# Nanobody edits against a Comamonas DUF4279 protein

## The starting design

The target is a DUF4279 domain-containing protein from Comamonas, and the sequence used may be a single domain of it. Every structure and binding effect described here is computed rather than measured.

Target sequence: MQFDDDYPSCLETYATLRIFSEKLSAAEIAVALGLSATESFSRGDFFGSKGRIRRHSGWLLSTQGLVTSRDGRRHLAWLLDRLRNKAEGLESLRKSGADLDISCYYLSVGQGGPIMSSEQMLELGQLGLDVWWDVYFDSDI

Starting nanobody: QVQLQESGGGLVQAGGSLRLSCAASGTRIRTYEATWYRQAPGKQREWVATMDRKGNTDYASSVEGRFTLSRDNAKNTVYLQMNSLKPEDTAVYYCNLERHALSVWGQGTQVTVSS

In silico complex, binder last:
Amino acid sequence: MQFDDDYPSCLETYATLRIFSEKLSAAEIAVALGLSATESFSRGDFFGSKGRIRRHSGWLLSTQGLVTSRDGRRHLAWLLDRLRNKAEGLESLRKSGADLDISCYYLSVGQGGPIMSSEQMLELGQLGLDVWWDVYFDSDI
Amino acid sequence: QVQLQESGGGLVQAGGSLRLSCAASGTRIRTYEATWYRQAPGKQREWVATMDRKGNTDYASSVEGRFTLSRDNAKNTVYLQMNSLKPEDTAVYYCNLERHALSVWGQGTQVTVSS
Repeated sequence: MQFDDDYPSCLETYATLRIFSEKLSAAEIAVALGLSATESFSRGDFFGSKGRIRRHSGWLLSTQGLVTSRDGRRHLAWLLDRLRNKAEGLESLRKSGADLDISCYYLSVGQGGPIMSSEQMLELGQLGLDVWWDVYFDSDI
Repeated sequence: QVQLQESGGGLVQAGGSLRLSCAASGTRIRTYEATWYRQAPGKQREWVATMDRKGNTDYASSVEGRFTLSRDNAKNTVYLQMNSLKPEDTAVYYCNLERHALSVWGQGTQVTVSS
């Protein structure tokens, strides 16, 4: 796959596989996948919402700070390179009641949005991973 | 990398005021939910105030009416204006930014309110 790391409509983007569980710890999620998180938290930890504590553990595998590209496809490729043989582990986590998605932050220059490849969309679908896009435009922020 | 620099703490007499700053670099602070926490010696960390990404604010009852949270997107900074300070407000104050369940924490700034 060819990437455009200076993708014209993007100022900043990254992708994060997020796994949340009321039942499993972040360590147990890591064992189930055979992967280490880039960031994790425990049930009961403080977080940034209205005096709230975490009601679930979180296991987060993020390209933020690790992948330097304005092309969302390179961020998804980084994740897919680590996930393509983990379908059984992902399904086991879903069966346990864990919530899984890929969240993508995208800051647009003022017009235009992310590009996704059909090949990557097929792989994500085969892994059962929904992608959520959080899009901002530079003129509005 | 996203970095936070907290400032504005210090020693102040009861009834006085301080303004805390949480300056972000390497990102756009507007895209985050911003929260101030505080922790006094020997106590658990306590929520103080939160601003969501839309700019809506909420405050702990112990500080409501005295503290005001604001954001300056051009300076990439969140402020906590603290008025009518009490000795009970003495603590280390921490800024947290959160986006997509990923957190960035500041180092903390000391506020000491003398009677």

Residues are numbered sequentially along each chain, not by an antibody scheme. The binder's CDR3 lies across the target's strands, among the aromatic Y14, F20, Y105 and W132. The binder's E33, T35, Y37 and W47 meet the target stretch from F46 to G51, which ends in a loop. Binder R28, R53 and E98 form salt bridges with target D138, D134 and R54, respectively.

Each round edits the best design so far, called the template, and is judged against it.

## CDR3 on the strands

Round 1 makes R99I in CDR3. The arginine forms a salt bridge with target E12, hydrogen-bonds to Y14 and rests against Y14 and Y105. With this edit, the binder is predicted to bind far more loosely and is not kept. No reliable pose emerges, probably because isoleucine offers neither the reach nor the charge that this aromatic, acidic patch suits.

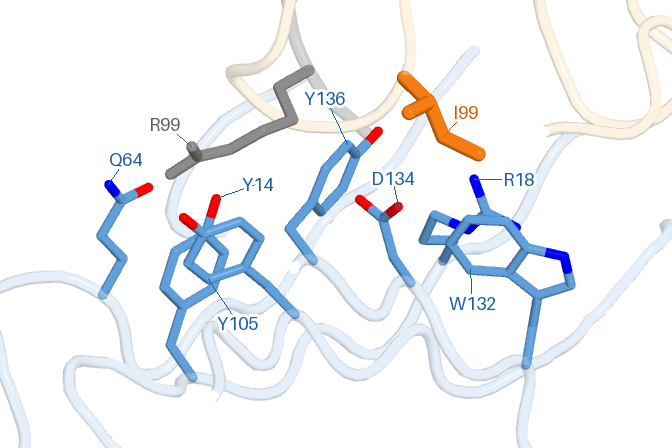
R99I near target Y14, Y105 and D134, with the old side chain gray, the new one orange and target residues blue. In every panel, a dashed line is a polar contact in that particular model; the text counts only contacts that most of the models share.

Round 2 makes H100Y. The histidine hydrogen-bonds to target S103 and D134 and nestles against C104, Y105 and W132. The edit makes predicted binding far weaker, and the template stands. The variant cannot be placed with confidence; a larger ring may neither fit here nor reproduce histidine's hydrogen bonds.

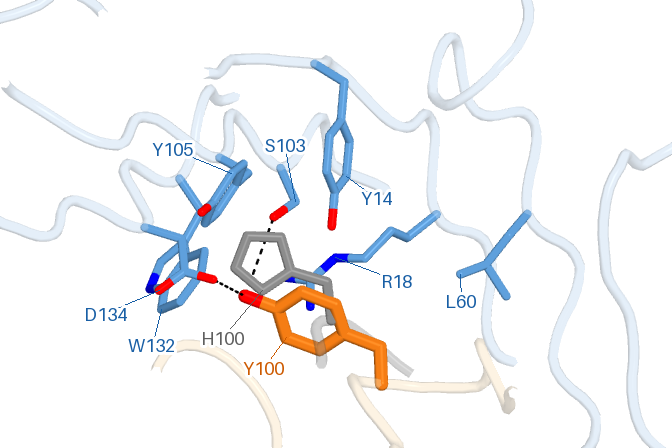
H100Y near target S103, Y105, W132 and D134.

Round 3 makes A101Q, replacing a methyl group that touches target F20 and L60. By the model's reckoning, the variant is a far weaker binder, and it is dropped. It has no dependable pose, plausibly because glutamine is too long for this small hydrophobic space.

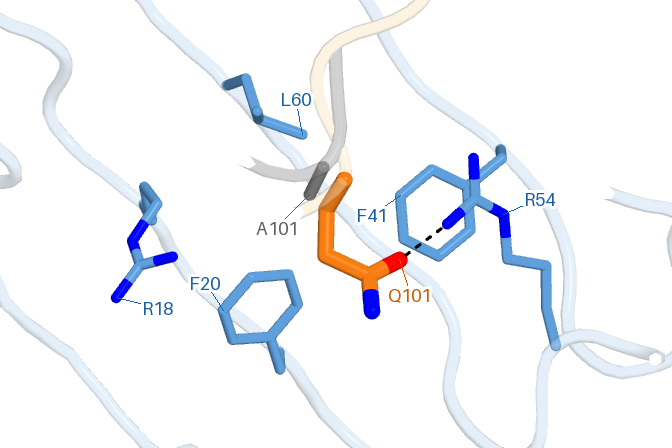
A101Q near target F20, F41 and L60.

## CDR1 and CDR2 along the loop and the rim

Round 4 makes T50G in CDR2, where the threonine only grazes target G48 and S49. The edited binder is predicted to bind more tightly and becomes the template. Glycine still just brushes S49, but binder D52 gains a salt bridge with target K50. Removing the side chain may let the target's loop settle closer.

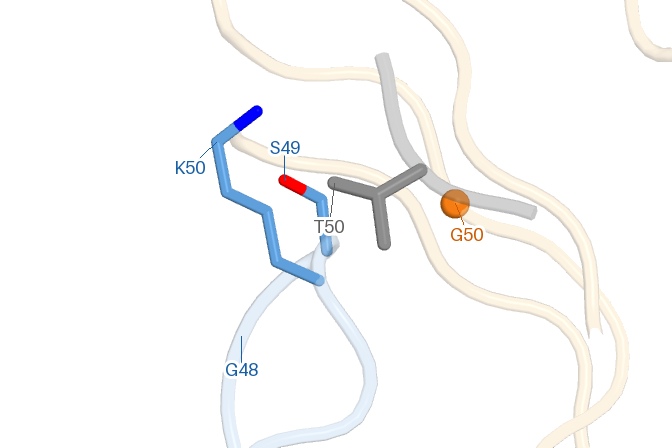
T50G beside target G48, S49 and K50.

Round 5 combines T35H and D52Y. Binder T35 hydrogen-bonds to the backbone of target G48, and D52 pairs with target K50. Together the edits make predicted binding far weaker and are discarded. H35 finds no lasting contact, while Y52 hydrogen-bonds to target R52. Binder W47 now touches target G48, but binder E33 loses its hold on target S49. The added bulk may displace the loop, though neither edit can be blamed alone.

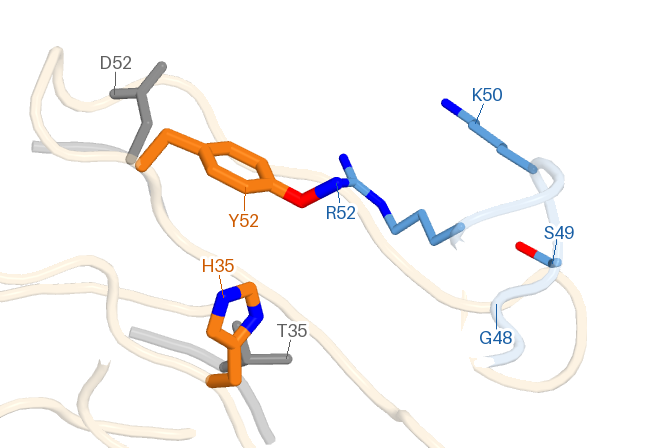
T35H and D52Y near target G48, S49, K50 and R52.

Round 6 makes T27R in CDR1, where the threonine lies at the fringe of target E12. The model rates the variant a weaker binder, so T27 stays. Despite its opposite charge, arginine also only skims E12, and the contacts do not explain the loss.

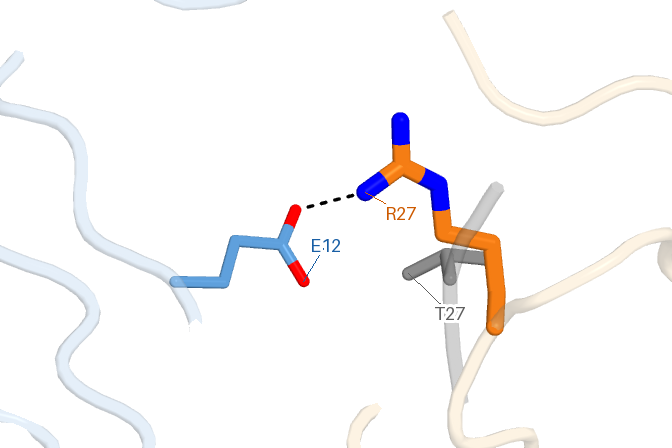
T27R near target E12.

Round 7 makes G50S, at the glycine that brushes target S49. This binder is expected to bind more loosely, and glycine is retained. Serine leans on S49 and hydrogen-bonds to the backbone of target K50, and binder T35 gains contact with target G48. However, binder D52 loses its salt bridge with K50, and binder L102 leaves target T16. As threonine also trails glycine, even a small side chain here seems to shift the fit unfavorably.

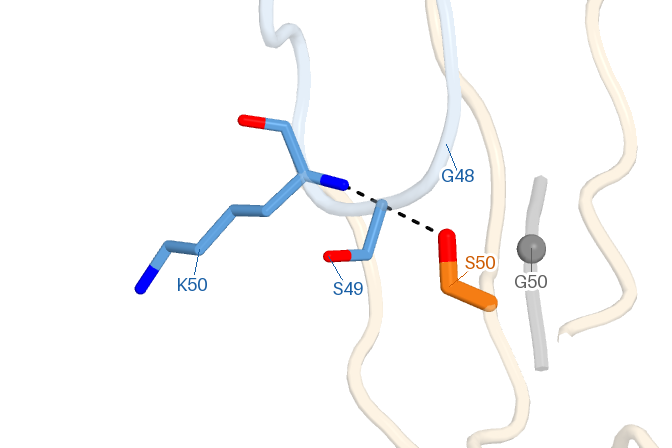
G50S beside target G48, S49 and K50.

Round 8 combines Y32D and A34R in CDR1. The old residues make only glancing contact with target Q64 and S49, respectively. The pair makes computed binding far weaker and is rejected. No credible pose results. Position 34 usually faces a nanobody's core, so arginine could disturb the fold, but the edits are not separated.

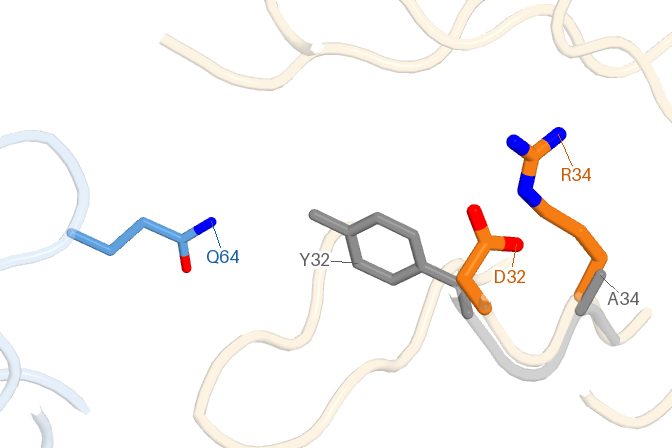
Y32D and A34R laid onto the earlier design's pose, near target Q64.

Round 9 combines E33P with H100F. Binder E33 hydrogen-bonds to the side chain and backbone of target S49, and H100 to target S103 and D134. By the model's reckoning, this variant is a far weaker binder, and the template is unchanged. Its placement is unresolved. Neither new side chain can hydrogen-bond, and proline also constrains the backbone, so either edit could be responsible.

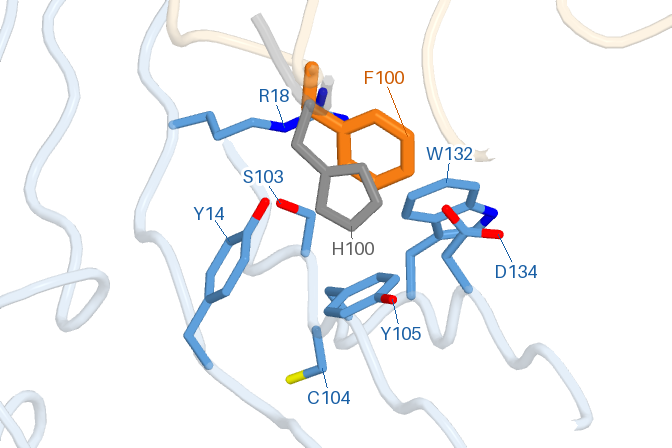
H100F laid onto the earlier design's pose, near target S103, Y105, W132 and D134.

Round 10 combines M51V and D58N in CDR2. M51 scarcely reaches target S49, while D58 forms a salt bridge with target K50. With both edits, the binder is predicted to bind more tightly and becomes the template. V51 remains marginal, whereas N58 hydrogen-bonds to the backbone of S49 and lies against K50. An amide can donate a hydrogen bond where a carboxylate cannot, which may help, although the credit belongs to the pair.

The wider interface also shifts. Binder V2 meets target Q64, binder T27 hydrogen-bonds to target E12, and binder Y37 to the backbone of target F46. Binder W47 leaves target S49, and the salt bridges from binder D52 to target K50 and binder R99 to target E12 disappear.

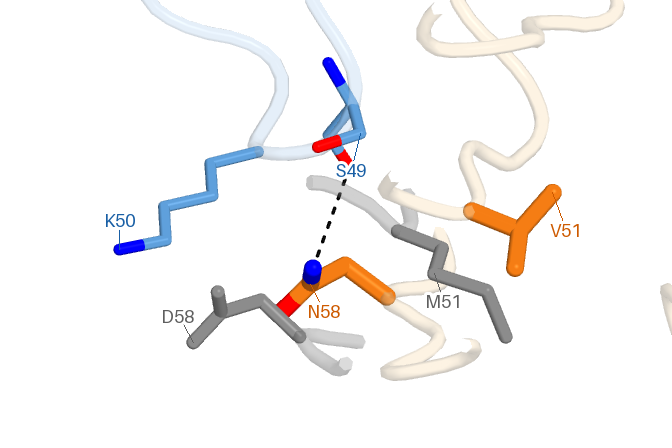
M51V and D58N beside target S49 and K50.

## CDR3 and the surrounding contacts

Round 11 makes R99V. In this template, the arginine lies against target Y105 and Y136 and pairs with D134. The edit makes predicted binding far weaker and is not adopted. As with isoleucine, no trustworthy pose appears, again suggesting a need for length and positive charge.

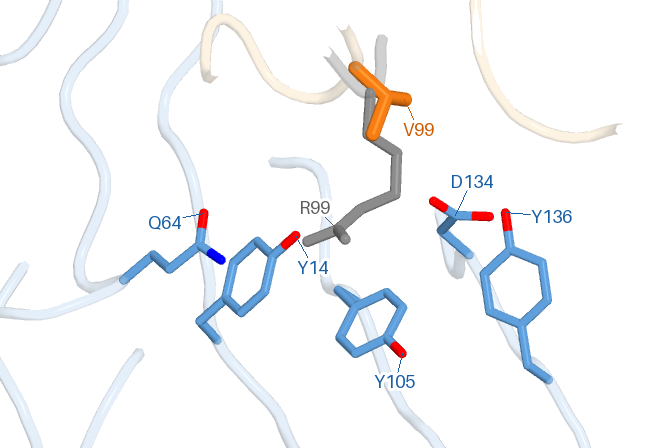
R99V near target Y105, D134 and Y136.

Round 12 makes L102Q, at a leucine resting on target L60, S62 and Q64. The model finds the variant about as good a binder as the template, which stays in place. Glutamine touches target Y14 and L60 and hydrogen-bonds to T16, S62 and Q64. On this partly polar surface, the new bonds may just offset the cost of shedding water from an amide.

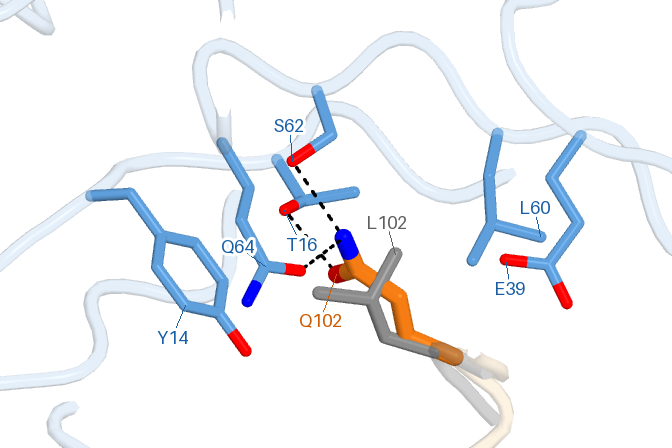
L102Q among target Y14, T16, L60, S62 and Q64.

Round 13 combines R53N and R99Y. Binder R53 now only grazes target Y136, while R99 engages target Y105, Y136 and D134. The doubly edited binder is predicted to bind far more loosely and is set aside. It has no well-defined pose. Given the earlier substitutions at 99, losing that arginine is the likelier cause, though this round does not isolate it.

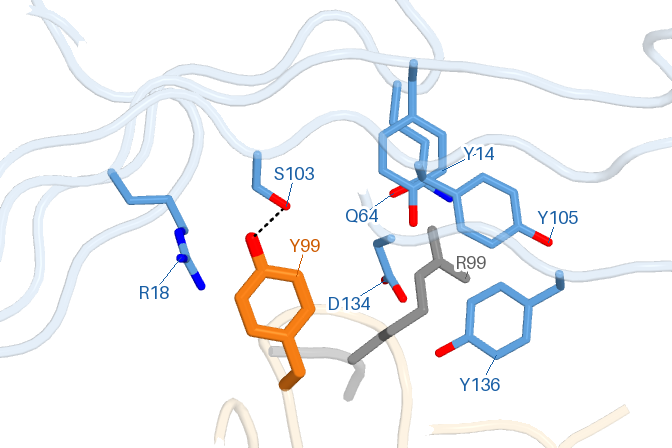
R99Y near target Y105, D134 and Y136.

Round 14 combines D52E and L102F. Binder D52 sits at the edge of target S49, and L102 contacts target L60, S62 and Q64. The edits make predicted binding weaker and are not kept. E52 forms a salt bridge with target K50, and F102 lies against target E39 and Q64, away from L60. Contacts along the loop rearrange, binder W47 leaves target F46, and binder R28 loses its salt bridge with target D138. Either longer side chain may push the binder out of position.

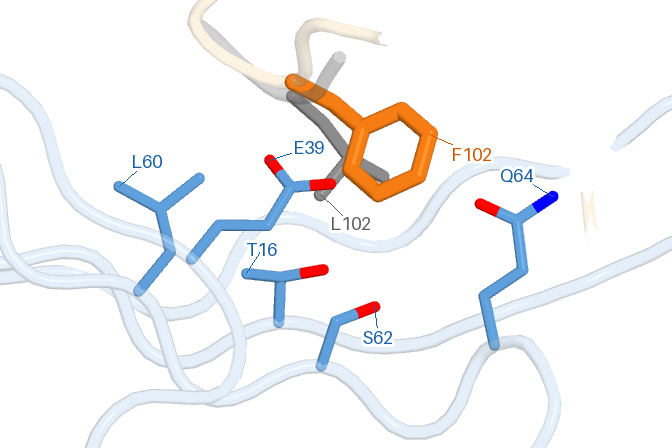
L102F near target E39, L60, S62 and Q64.

Round 15 combines T35D and N58D. Binder T35 and N58 hydrogen-bond to the backbone of target G48 and S49, respectively. By the model's reckoning, the variant is a far weaker binder, so both edits are dropped. No convincing pose is found. Earlier templates tolerate D58, which points toward a poorly accommodated charge at 35, without proving it.

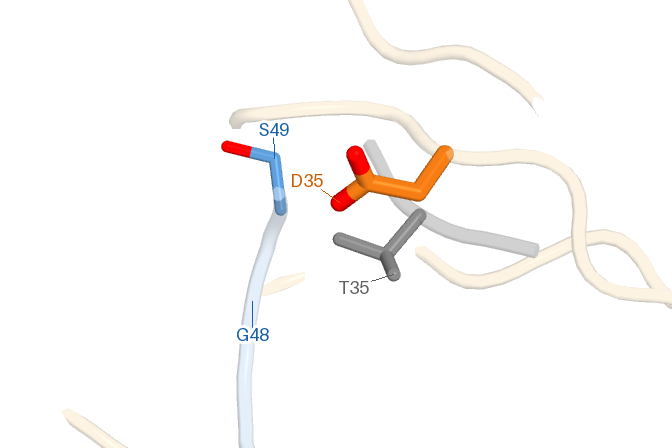
T35D beside target G48 and S49.

Round 16 makes A101L, where the alanine now sits against target F20 and F41. With leucine, the binder is expected to bind far more loosely, and alanine stays. Leucine touches the same rings, and binder E98 and R99 gain polar contacts. However, binder H100 loses its backbone hydrogen bond to target R18, binder R99 leaves target Y136, and binder V2 leaves target Q64. Taken with glutamine, this suggests that size is the constraint at 101.

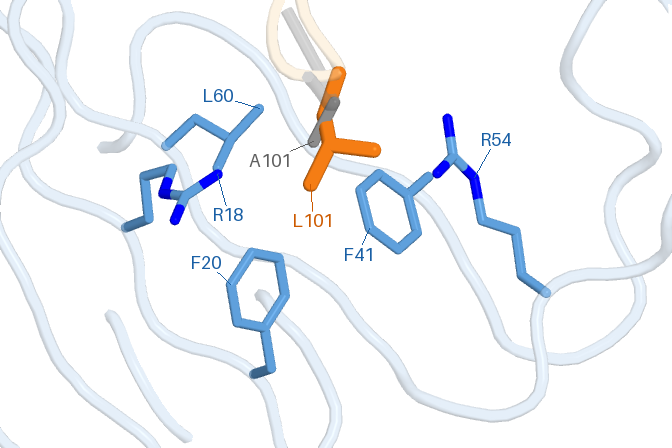
A101L near target R18, F20 and F41.

Round 17 makes R53T, replacing the arginine that skims target Y136. The edit makes predicted binding essentially no different, and the template is retained. Threonine has no persistent target contact, so position 53 apparently contributes little in this pose.

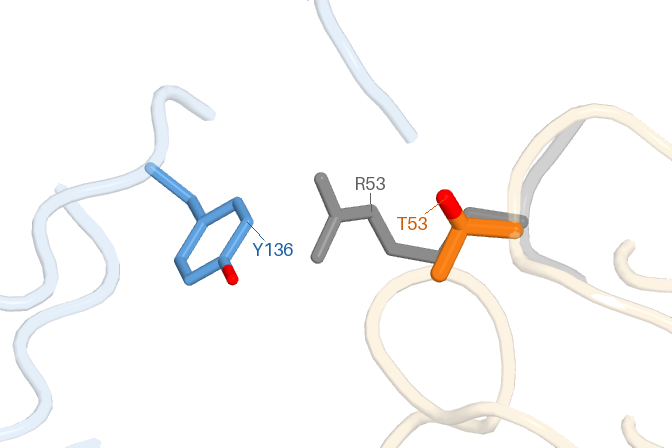
R53T near target Y136.

Round 18 combines R99L and V104Y. Binder R99 spans target Y105, Y136 and D134, while V104 scarcely meets target Q64. The model rates the variant a far weaker binder, and it is not carried forward. Y104 hydrogen-bonds to Q64, but L99 keeps only Y105. Binder T27 trades target E12 for Q64, and binder Y37 and W47 shift away from target F46. The lost salt bridge is a plausible cause, although the tyrosine may contribute.

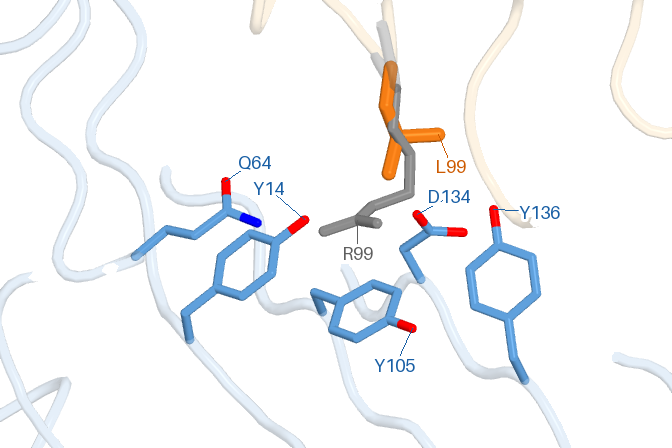
R99L near target Y105, D134 and Y136.

## The final complex

The best design overall is the round 10 template, carrying T50G, M51V and D58N. It is predicted to bind far better than the start, with a confidently modelled interface.

Final nanobody: QVQLQESGGGLVQAGGSLRLSCAASGTRIRTYEATWYRQAPGKQREWVAGVDRKGNTNYASSVEGRFTLSRDNAKNTVYLQMNSLKPEDTAVYYCNLERHALSVWGQGTQVTVSS

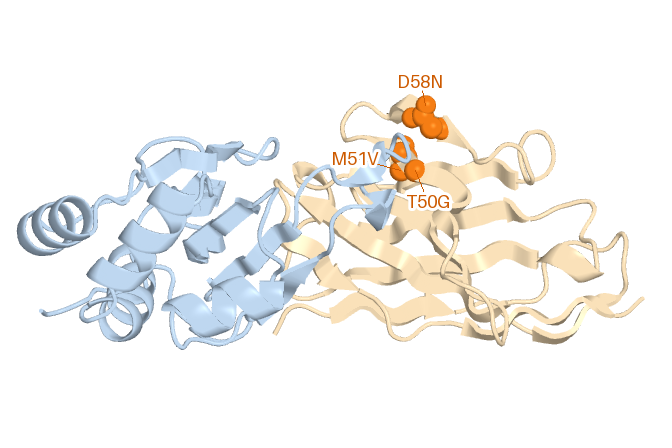
The final complex, with the target pale blue, the binder pale orange and side chains that differ from the start as orange spheres.

## What the target wants

On the target's strands, the predictions favor keeping the core of CDR3. Binder position 99 suits arginine, which lies along target tyrosines and reaches an acidic partner, and every variant replacing it fares far worse. Position 100 favors histidine over larger aromatic rings, and 101 favors alanine against target F20 and F41. Position 102 accepts leucine or glutamine. Binder E98 and R28 retain salt bridges with target R54 and D138, though neither is tested by an edit.

At the target's G48–G51 loop, the predictions favor room and hydrogen bonds to the backbone. That means glycine at binder position 50, with E33, T35 and N58 as polar partners, the last alongside V51. Support for those positions other than 50 comes from paired edits. Binder Y37 and W47 complete this face, while position 53 tolerates a much shorter side chain.

The predictions argue against removing the charge at 99, enlarging 100 or 101, adding a side chain at 50 or placing arginine at 27, and less certainly against bulk or charge at 35. A new hydrogen bond or salt bridge does not by itself improve predicted binding, since several variants gain one while losing contacts elsewhere.